# Designing a minibinder against a TonB C-terminal domain

How can a small protein cover a surface that is greasy and charged at once? The site on this TonB C-terminal domain-containing protein from Christiangramia mixes valine, leucine, proline and aromatic residues with several arginines, spread over strands and neighboring helices. A binder has to bury nonpolar surface without stranding those charges away from water or a partner.

Target sequence: MKKNILKNLALGWMLLFAASAFAQDEAVPFAVADKAPAYPGCENLSGEALQDCTSQKIINFVNSNFDTSLGKKLGIVGSTRIVVQFKIDADGNTIDVRSRSLDNDATVRERLQTEANRVVEKLPNMKPAEKEGKKVAILYSLPIQFEVPKTTEEKN

Starting binder, 84 residues: QVTLYGFSFAFLMGMGGNPEKAMKFLEKQKKKGLSKEKLEELFEYIRDFIKAHFRMNYGDDEETEKKLEKMLKILEKNFEKLIQ

Predicted starting complex, target first:
């Protein structure tokens, strides 16, 4: 029996095992696509420029649409942080939105998470990500930090 | 304000809640010459990201919070060694 024959058989076994592992677990924490999703206005970019354009427009959209008056209504002083996780699916739609606030108060966390989800769910349709010429879903994690401005006095 | 200074979404997505990847990233930034103050700011951001990611995926019951606290103490200790 030749050593090279044993290596080839073992390599074939490992490839079959690897294929089974892919079928068993599609939840790769962060799939790297060949092309990032394209937010409206980013479609003519490629590579890193496309990725940066889409990311910046998502950030700008969130900043423009997040109701920062919630911070004062909820008694938040200074800044607060929320992590939002979502998918851009193969049709370019935002799906599976969920979030987690770091606030210590459970009621405050729920209110902030609801607002973060509301805003991210309003993201416009995008050109979907591509991998090997095929449209694919991609997972995003977006950390949100906003500051509640200090006010000496405020009326509703 | 959502701001990510020079740290792409690709890195944060690849790191997830993994403290070893976070420490490798922080070590790399120190080697690139990032100041102690900026390393501390970056660490606080990464720590908060890991905390939220952990809670989102595993919950925040008492047992889960004890595991998170233990992990964060190790991460903080390793970071203190890095910036000495």
């Amino acid at each position: 029996m030749k050593k090279n024959i044993l290596k080839n058989l073992a390599l074939g076994w490992m490839l079959l095992f690897a294929a089974s592992a892919f079928a068993q677990d599609e939840a790769v924490p962060f799939a790297v696509a060949d092309k990032a999703p394209a937010y409206p206005g980013c479609e003519n970019l490629s590579g890193e420029a496309l990725q940066d354009c889409t990311s910046q427009k998502i950030i700008n959209f969130v900043n423009s649409n997040f109701d920062t008056s919630l911070g004062k209504k909820l008694g938040i002083v200074g800044s607060t942080r929320i992590v939002v996780q979502f998918k851009i699916d193969a049709d370019g739609n935002t799906i599976d939105v969920r979030s987690r606030s770091l606030d210590n108060d459970a009621t405050v966390r729920e209110r902030l998470q609801t607002e973060a989800n509301r805003v991210v769910e309003k993201l416009p349709n995008m050109k979907p990500a591509e991998k090997e010429g095929k449209k694919v879903a991609i997972l995003y994690s977006l950390p949100i930090q906003f500051e509640v401005p200090k006010t000496t006095e405020e009326k509703n | 304000q959502v701001t990510l200074y020079g740290f792409s979404f690709a890195f944060l997505m690849g790191m997830g809640g993994n403290p070893e990847k976070a420490m490798k990233f922080l070590e790399k930034q120190k080697k690139k010459g990032l100041s102690k103050e900026k390393l501390e700011e970056l660490f606080e951001y990464i720590r908060d990201f890991i905390k939220a990611h952990f809670r989102m995926n595993y919950g925040d019951d008492e047992e889960t919070e004890k595991k998170l606290e233990k992990m964060l103490k190790i991460l903080e200790k390793n970071f203190e060694k890095l910036i000495q």

All structures and binding effects here come from computation, with no measurement behind them.

In the starting model, binder helix 3 lies across target Arg81, Val83, Arg100 and Leu102. Helix 1 meets the target around Tyr140 and Pro143, and the N-terminal loop reaches target Asn63. Every mutation is made in the binder, and each candidate is built from the best design so far and compared with it.

## The N-terminal loop and the helical contact face

What happens when candidate 1 combines F9M, R55V and D60N?

Result: Predicted affinity decreases, so the starting design stays. Binder Phe9 rests on target Ser55 and Leu142, while binder Arg55 and Asp60 both meet target Arg100. Removing Arg55 should relieve repulsion between like charges, but Asn60 cannot keep the salt bridge and Met9 lacks the ring. The candidate has no reliable modelled placement, so these effects cannot be separated.

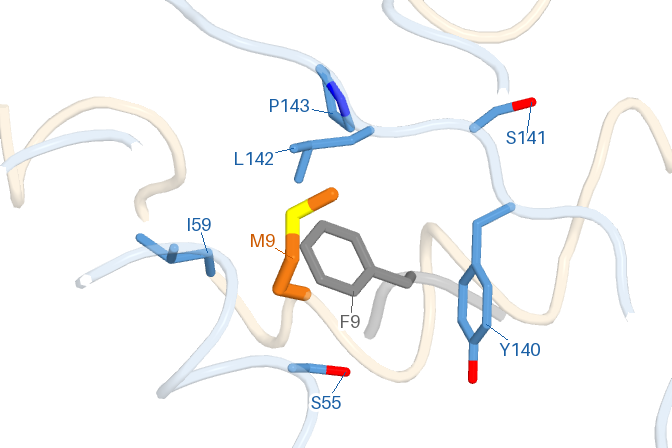
F9M is shown near target Ser55, Leu142 and Pro143, with the old side chain gray, the new one orange and target residues blue. Only one of the repeated predictions is pictured each time, with dashes for its possible hydrogen bonds; the discussion ignores those that don't recur across predictions.

How does candidate 2 fare with L4A and Y45I?

Result: It is expected to be a stronger binder, and both mutations are carried forward. Binder Leu4 only grazes target Pro143, whereas Ala4 sits against target Ile59 and makes a backbone hydrogen bond to target Asn63. Ile45 gives up most of the contact that Tyr45 has with target Arg81 and Pro143. The binder shifts, its Gln1 pairing backbones with target Glu147 and its Glu44 losing a hydrogen bond to target Arg81. Smaller side chains may let it settle into a better position.

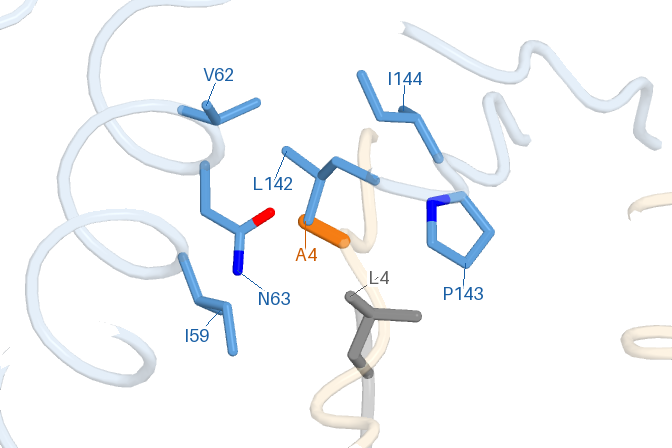
L4A is shown near target Ile59, Asn63 and Pro143, with the old binder laid onto the new pose.

What do A4M and M56S do in candidate 3?

Result: They are computed to be strongly unfavorable and are dropped. Binder Met56, in helix 3, spreads over target Val83, Gln85 and the stretch from Arg98 to Arg100, more than a small polar serine could cover. Met4 also returns bulk beside target Ile59. Either could explain why no credible complex emerges.

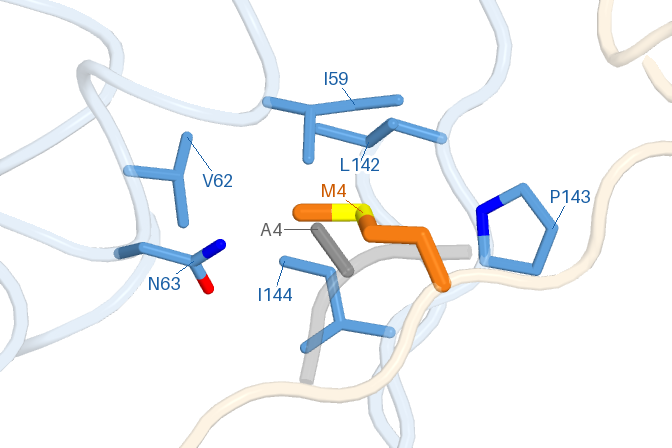
A4M is shown near target Ile59, Val62 and Asn63.

What follows from F9Y and M56A in candidate 4?

Result: Predicted affinity decreases sharply, and neither is kept. Binder Phe9 now has no lasting target contact, while Met56 has a broad one. Shortening it to alanine is the likelier cost, though the model offers no dependable placement to confirm this.

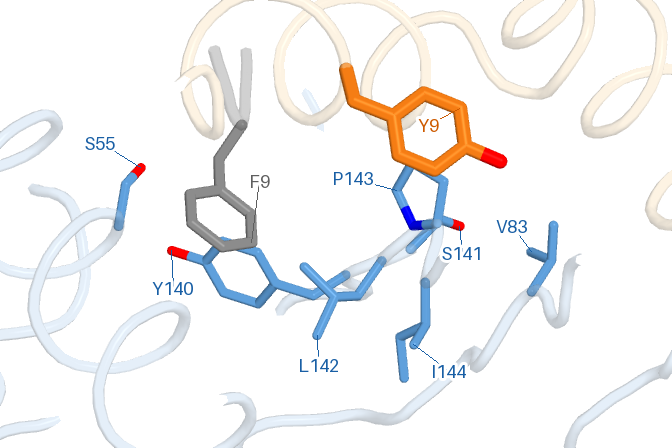
F9Y is shown near target Ser55, Tyr140 and Leu142, with the variant laid onto the earlier pose.

How does candidate 5 respond to I45S, A52F and D60S?

Result: The set is predicted to be very harmful and is discarded. Binder Ala52 nestles among target Val83, Arg100 and Leu102, where a phenyl ring may not fit. Ser60 also forfeits the salt bridge to target Arg100, and Ser45 removes nonpolar bulk near target Arg81. With the binding position uncertain, crowding is only one possible cause.

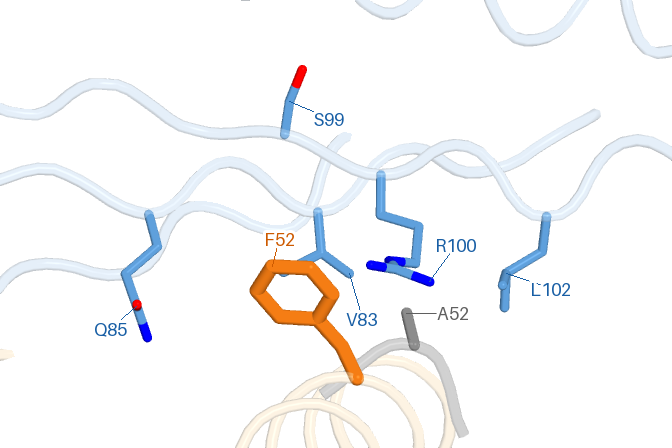
A52F is shown among target Val83, Arg100 and Leu102.

What is the effect of A4G and I45L in candidate 6?

Result: The pair is predicted to be harmless, but brings no gain and is not adopted. Binder Gly4 only skims target Ile59 and lacks the hydrogen bond to target Asn63, while Leu45 lies more fully against target Arg81 than Ile45 does. A loss and a gain may be cancelling.

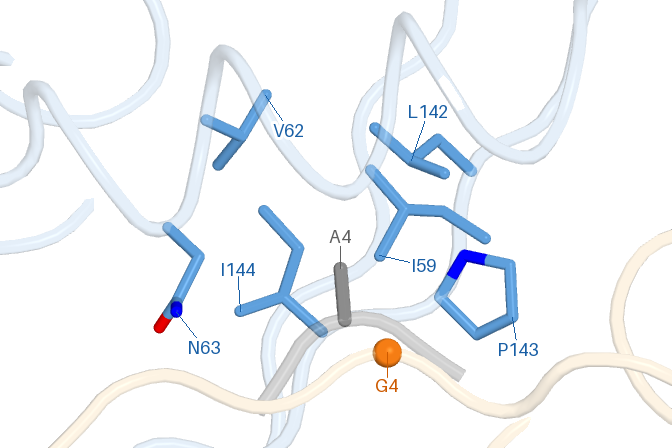
A4G is shown near target Ile59, Asn63 and Pro143.

## Helix 1 and the target's arginines

Where do F9W, D48S and D60F take candidate 7?

Result: It is expected to be a much weaker binder and is set aside. Binder Asp48 and Asp60 form salt bridges with target Arg81 and Arg100, respectively, and neither replacement is charged. Losing both plausibly explains the lack of a well-defined complex, although the larger Trp9 could contribute.

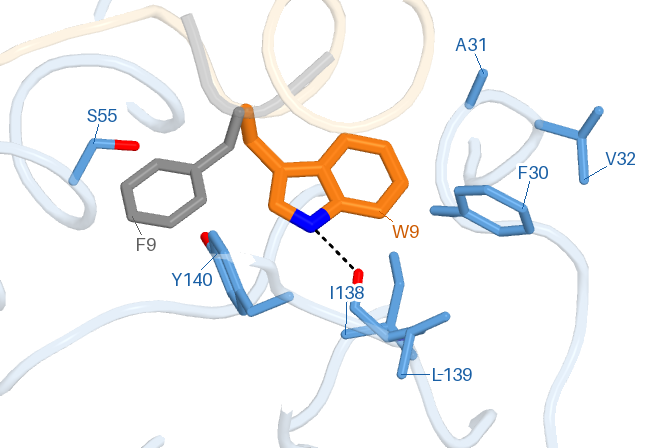
F9W is shown near target Phe30, Leu139 and Tyr140.

What about V2A, F9W and A52F in candidate 8?

Result: Predicted affinity decreases greatly, so none is retained. Binder Val2 leans on target Phe66 and Phe146, and alanine offers those rings less surface. Phe52 again puts a ring where a methyl group fits. No trustworthy pose is found, and since Trp9 and Phe52 each appear in an earlier losing candidate, neither can be singled out.

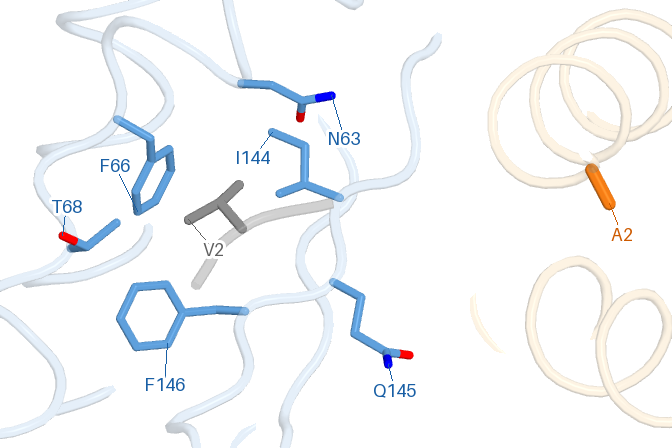
V2A is shown near target Phe66 and Phe146, with the variant laid onto the earlier pose.

How do Q1Y, M13F and M56F affect candidate 9?

Result: They are computed to be highly unfavorable and go no further. Binder Met13 fits against target Phe30 and Tyr140, and binder Met56 against the strand carrying target Arg100. Rigid rings may not follow surfaces that flexible methionines can, though no settled pose is available to check. Gln1 bonds to target Glu147 through its backbone, which tyrosine could in principle preserve.

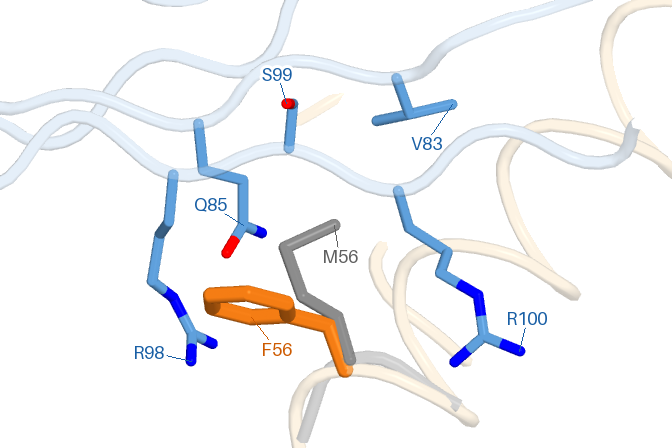
M56F is shown near target Val83, Arg98 and Arg100, with the variant laid onto the earlier pose.

What becomes of candidate 10, with F7E, L12I and A52E?

Result: The combination is predicted to be very harmful and is left behind. Binder Phe7 and Leu12 only brush the target near Pro143, whereas Ala52 is closely packed. Glutamate there might pair with target Arg100, but it brings bulk and charge against target Val83 and Leu102. That is a reasonable suspect, though the complex cannot be modelled with confidence.

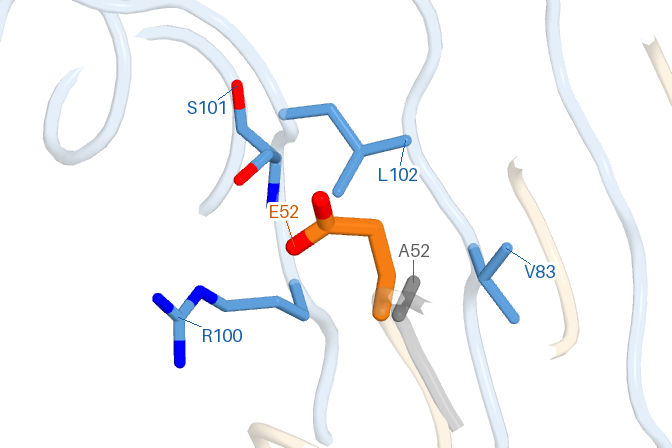
A52E is shown among target Val83, Arg100 and Leu102, with the variant laid onto the earlier pose.

What do A10H and R55Y bring to candidate 11?

Result: Predicted affinity increases, making this the best design so far. Binder Arg55 puts a positive charge beside target Arg100; Tyr55 keeps that contact without the repulsion and also reaches target Leu102. In helix 1, Ala10 hardly meets target Gln51, whereas His10 rests on target Phe30. Both could help, despite a shift in which binder His53 loses its hydrogen bond to target Gln85.

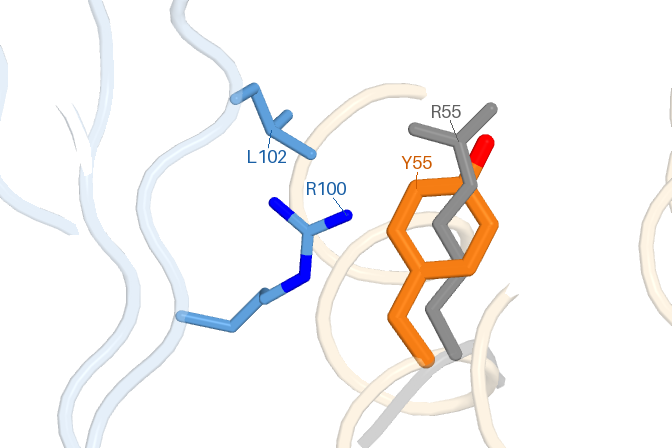
R55Y is shown beside target Arg100 and Leu102.

How does candidate 12 do with S8F, E44M and F49I?

Result: The trio is computed to be favorable and is carried forward. Binder Phe49 touches target Val83 and Ser141, while Ile49 sits on target Pro143, a suitable partner for an aliphatic side chain. Position 8 makes no lasting target contact either way, and position 44 still only grazes target Arg81. The contacts do not clearly explain the gain.

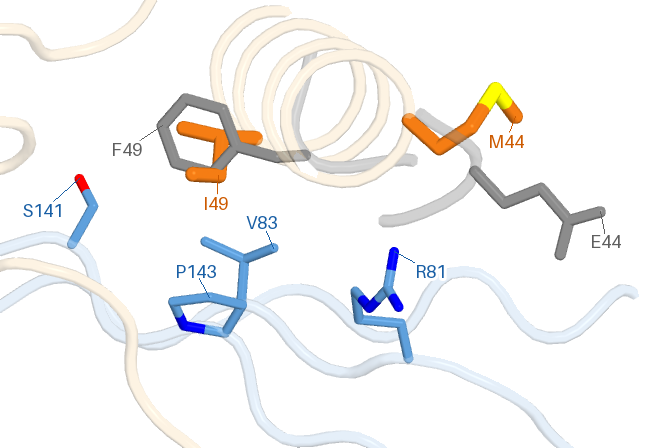
F49I and E44M are shown near target Arg81, Val83, Ser141 and Pro143.

## The Arg100 strand and the opposite side of the site

What happens in candidate 13, with G6P, M56I and D60E?

Result: It is expected to be a far weaker binder and is not kept. Binder Met56 covers target Arg98 through Arg100, and isoleucine, branched close to the backbone, may fit differently in this setting. Pro6 restricts helix 1 near target Ile59, and Glu60 lengthens the acid facing target Arg100. Without a reliable pose, the cause stays open.

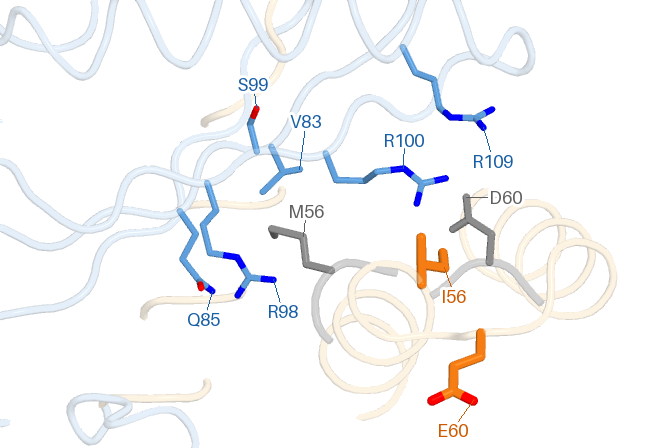
M56I and D60E are shown near target Arg98, Arg100 and Arg109, with the variant laid onto the earlier pose.

How do Y5I and M56L play out in candidate 14?

Result: Predicted affinity decreases steeply, and both are dropped. Binder Tyr5, in the N-terminal loop, hydrogen-bonds to target Arg81 and Gln145, which an isoleucine side chain cannot do. Leu56 stays hydrophobic but changes the shape presented to the target's Arg100 strand. Either might leave the binder without a defined position.

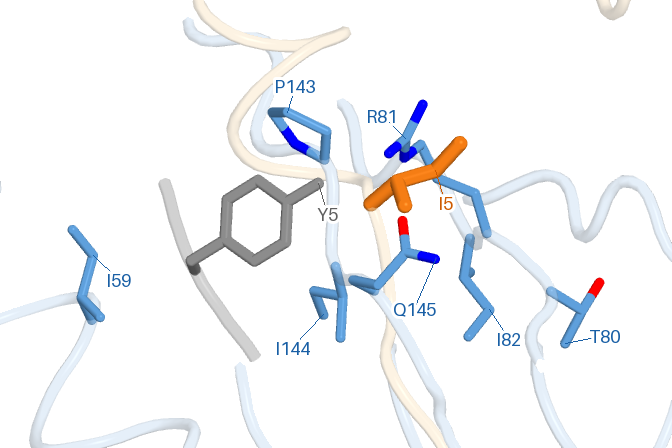
Y5I is shown near target Arg81 and Gln145, with the variant laid onto the earlier pose.

What do G6P and M56I do on their own in candidate 15?

Result: The pair is predicted to be very harmful and is discarded. Again no convincing complex forms, so the loss in candidate 13 does not require D60E. In this background, the trouble lies with proline near target Ile59, isoleucine against the target's Arg100 strand, or their combination.

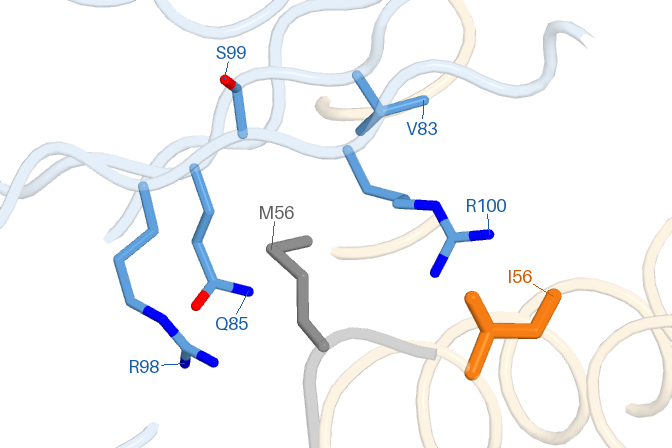
M56I is shown near target Arg98, Ser99 and Arg100, with the variant laid onto the earlier pose.

What is the outcome of F7H, G14Q and K31E in candidate 16?

Result: Predicted affinity is essentially unchanged, and the best design so far stands. Binder positions 7 and 31 make no lasting target contact before or after. Gln14 loses the faint contacts of Gly14 with target Pro29, Phe30 and Leu139, while a shift brings binder Phe9 onto target Ile59.

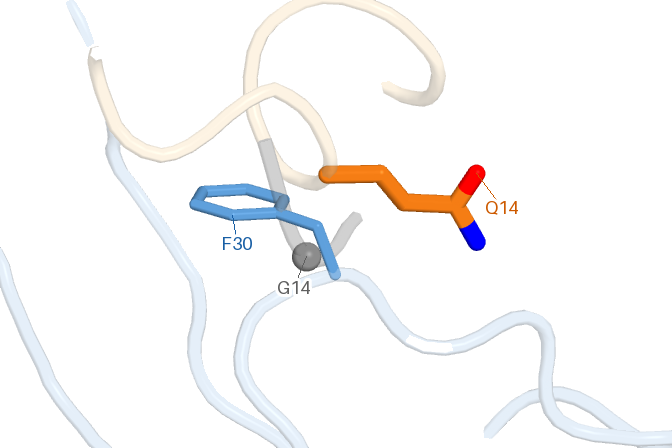
G14Q is shown near target Phe30, with the old binder laid onto the new pose.

And what of F7H, G14Q and H53V in candidate 17?

Result: This set is predicted to be helpful, and all three are kept. Binder Gln14 now lies on target Tyr140, while Val53, like His53, only skims target Gln85. Binder Val2, Phe9 and Lys51 gain contacts with target Ile144, Ile59 and Leu102, respectively, though Ala4 loses its hydrogen bond. Comparison with candidate 16 points to H53V, or to keeping Lys31, as the difference, perhaps acting indirectly on how the helices sit.

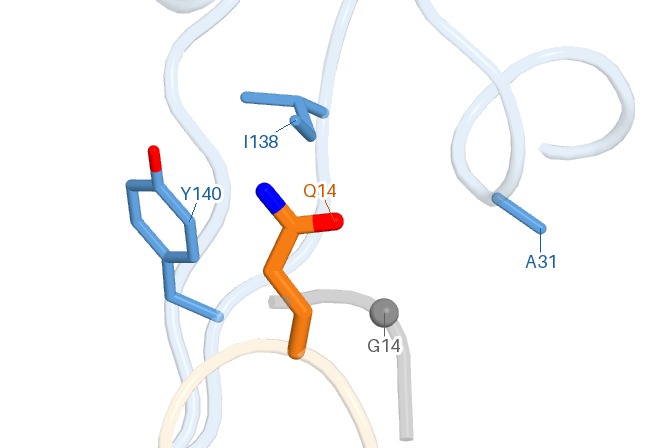
G14Q is shown near target Ile138 and Tyr140, with the old binder laid onto the new pose.

How does candidate 18 fare with A52G and M56I?

Result: It is expected to be a stronger binder and becomes the best design so far. Binder Gly52 touches target Val83, Arg100 and Leu102 more lightly than alanine does. Ile56 still covers target Arg98 through Arg100, but lacks Met56's contact with target Gln85 and backbone hydrogen bond to target Arg98. Binder Asp60 adds packing against target Arg100, while Val2, Thr3 and Tyr5 each lose a contact. Glycine, one helical turn away, may make room for isoleucine. However, the earlier Ile56 candidates also carry Pro6 and lack the mutations of candidate 17, so this is unproven.

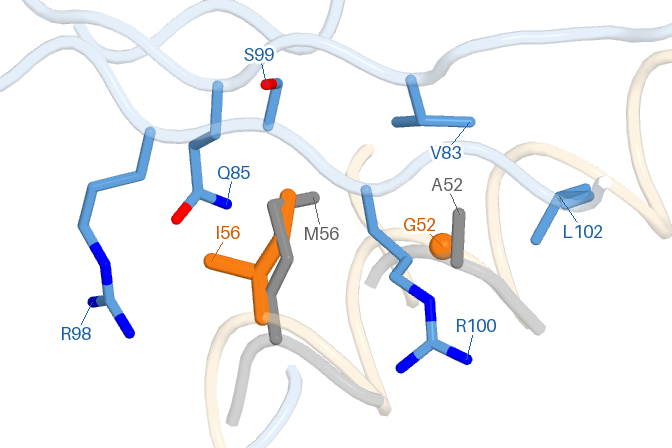
M56I and A52G are shown near target Val83, Arg98, Arg100 and Leu102.

What do G6P, M44E and D60E change in candidate 19?

Result: They are computed to be neutral overall and are not adopted. Binder Pro6 sits more closely against target Gln56, and Glu44 still only grazes target Arg81. Glu60 keeps the salt bridge to target Arg100 without the extra packing, and binder Asn57 gains a hydrogen bond to target Gln85. All three mutations of candidate 13 are now present without a predicted penalty, so their effect appears to depend on the surrounding sequence.

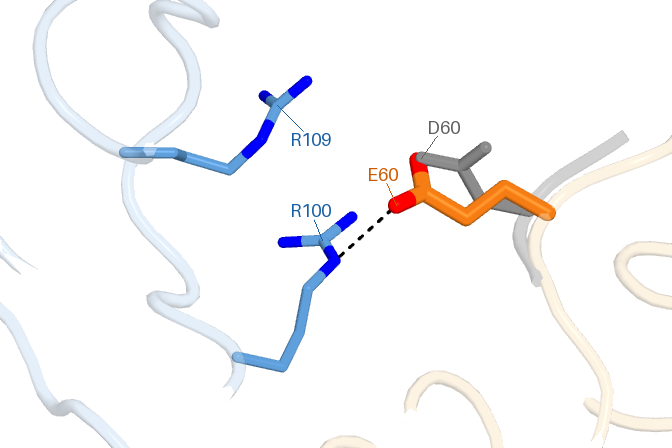
D60E is shown beside target Arg100 and Arg109.

## The whole interface

Candidate 18 is the best design overall, with a confidently modelled interface, and is predicted to bind far more strongly than the starting design.

Its sequence: QVTAYGHFFHFLMQMGGNPEKAMKFLEKQKKKGLSKEKLEELFMIIRDIIKGVFYINYGDDEETEKKLEKMLKILEKNFEKLIQ

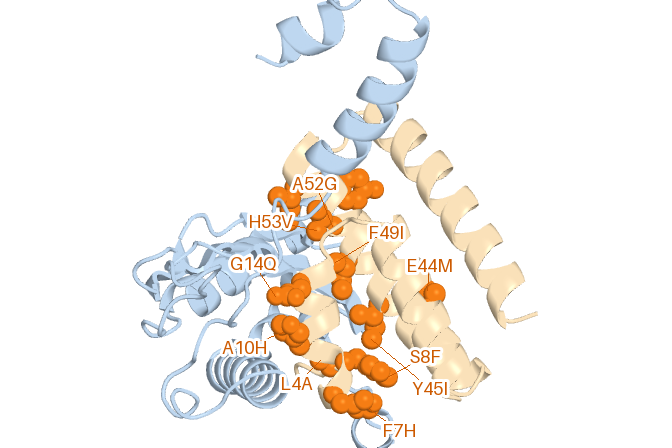
The whole final complex is shown with the target pale blue, the binder pale orange and side chains that differ from the start as orange spheres.

The predictions favor a helix 3 that meets the target's arginines with acids and nonpolar surface. Binder Asp48 pairs with target Arg81, and Asp60 with target Arg100, where glutamate also makes the salt bridge. Between them, the favored design has an uncharged aromatic at 55, a tiny residue at 52 and a hydrophobic one at 56: methionine, or isoleucine alongside Gly52. Aliphatic residues at 45 and 49 cover target Pro143.

In helix 1, binder Met13 provides a broad contact with target Ser55, Ile58, Tyr140 and Leu142 and a backbone hydrogen bond to target Ser141. It is flanked by binder Phe9 on target Ile59, His10 hydrogen-bonded to target Gln51, and Gln14 on target Tyr140. In the N-terminal loop, the predictions favor keeping Val2 against target Asn63 and Ile144, with a small residue at 4.

They argue against bulk or charge at binder position 52, very small side chains at 56, loss of the two acids and a positive charge facing target Arg100. Because every candidate changes several residues at once, these preferences are inferred from combinations.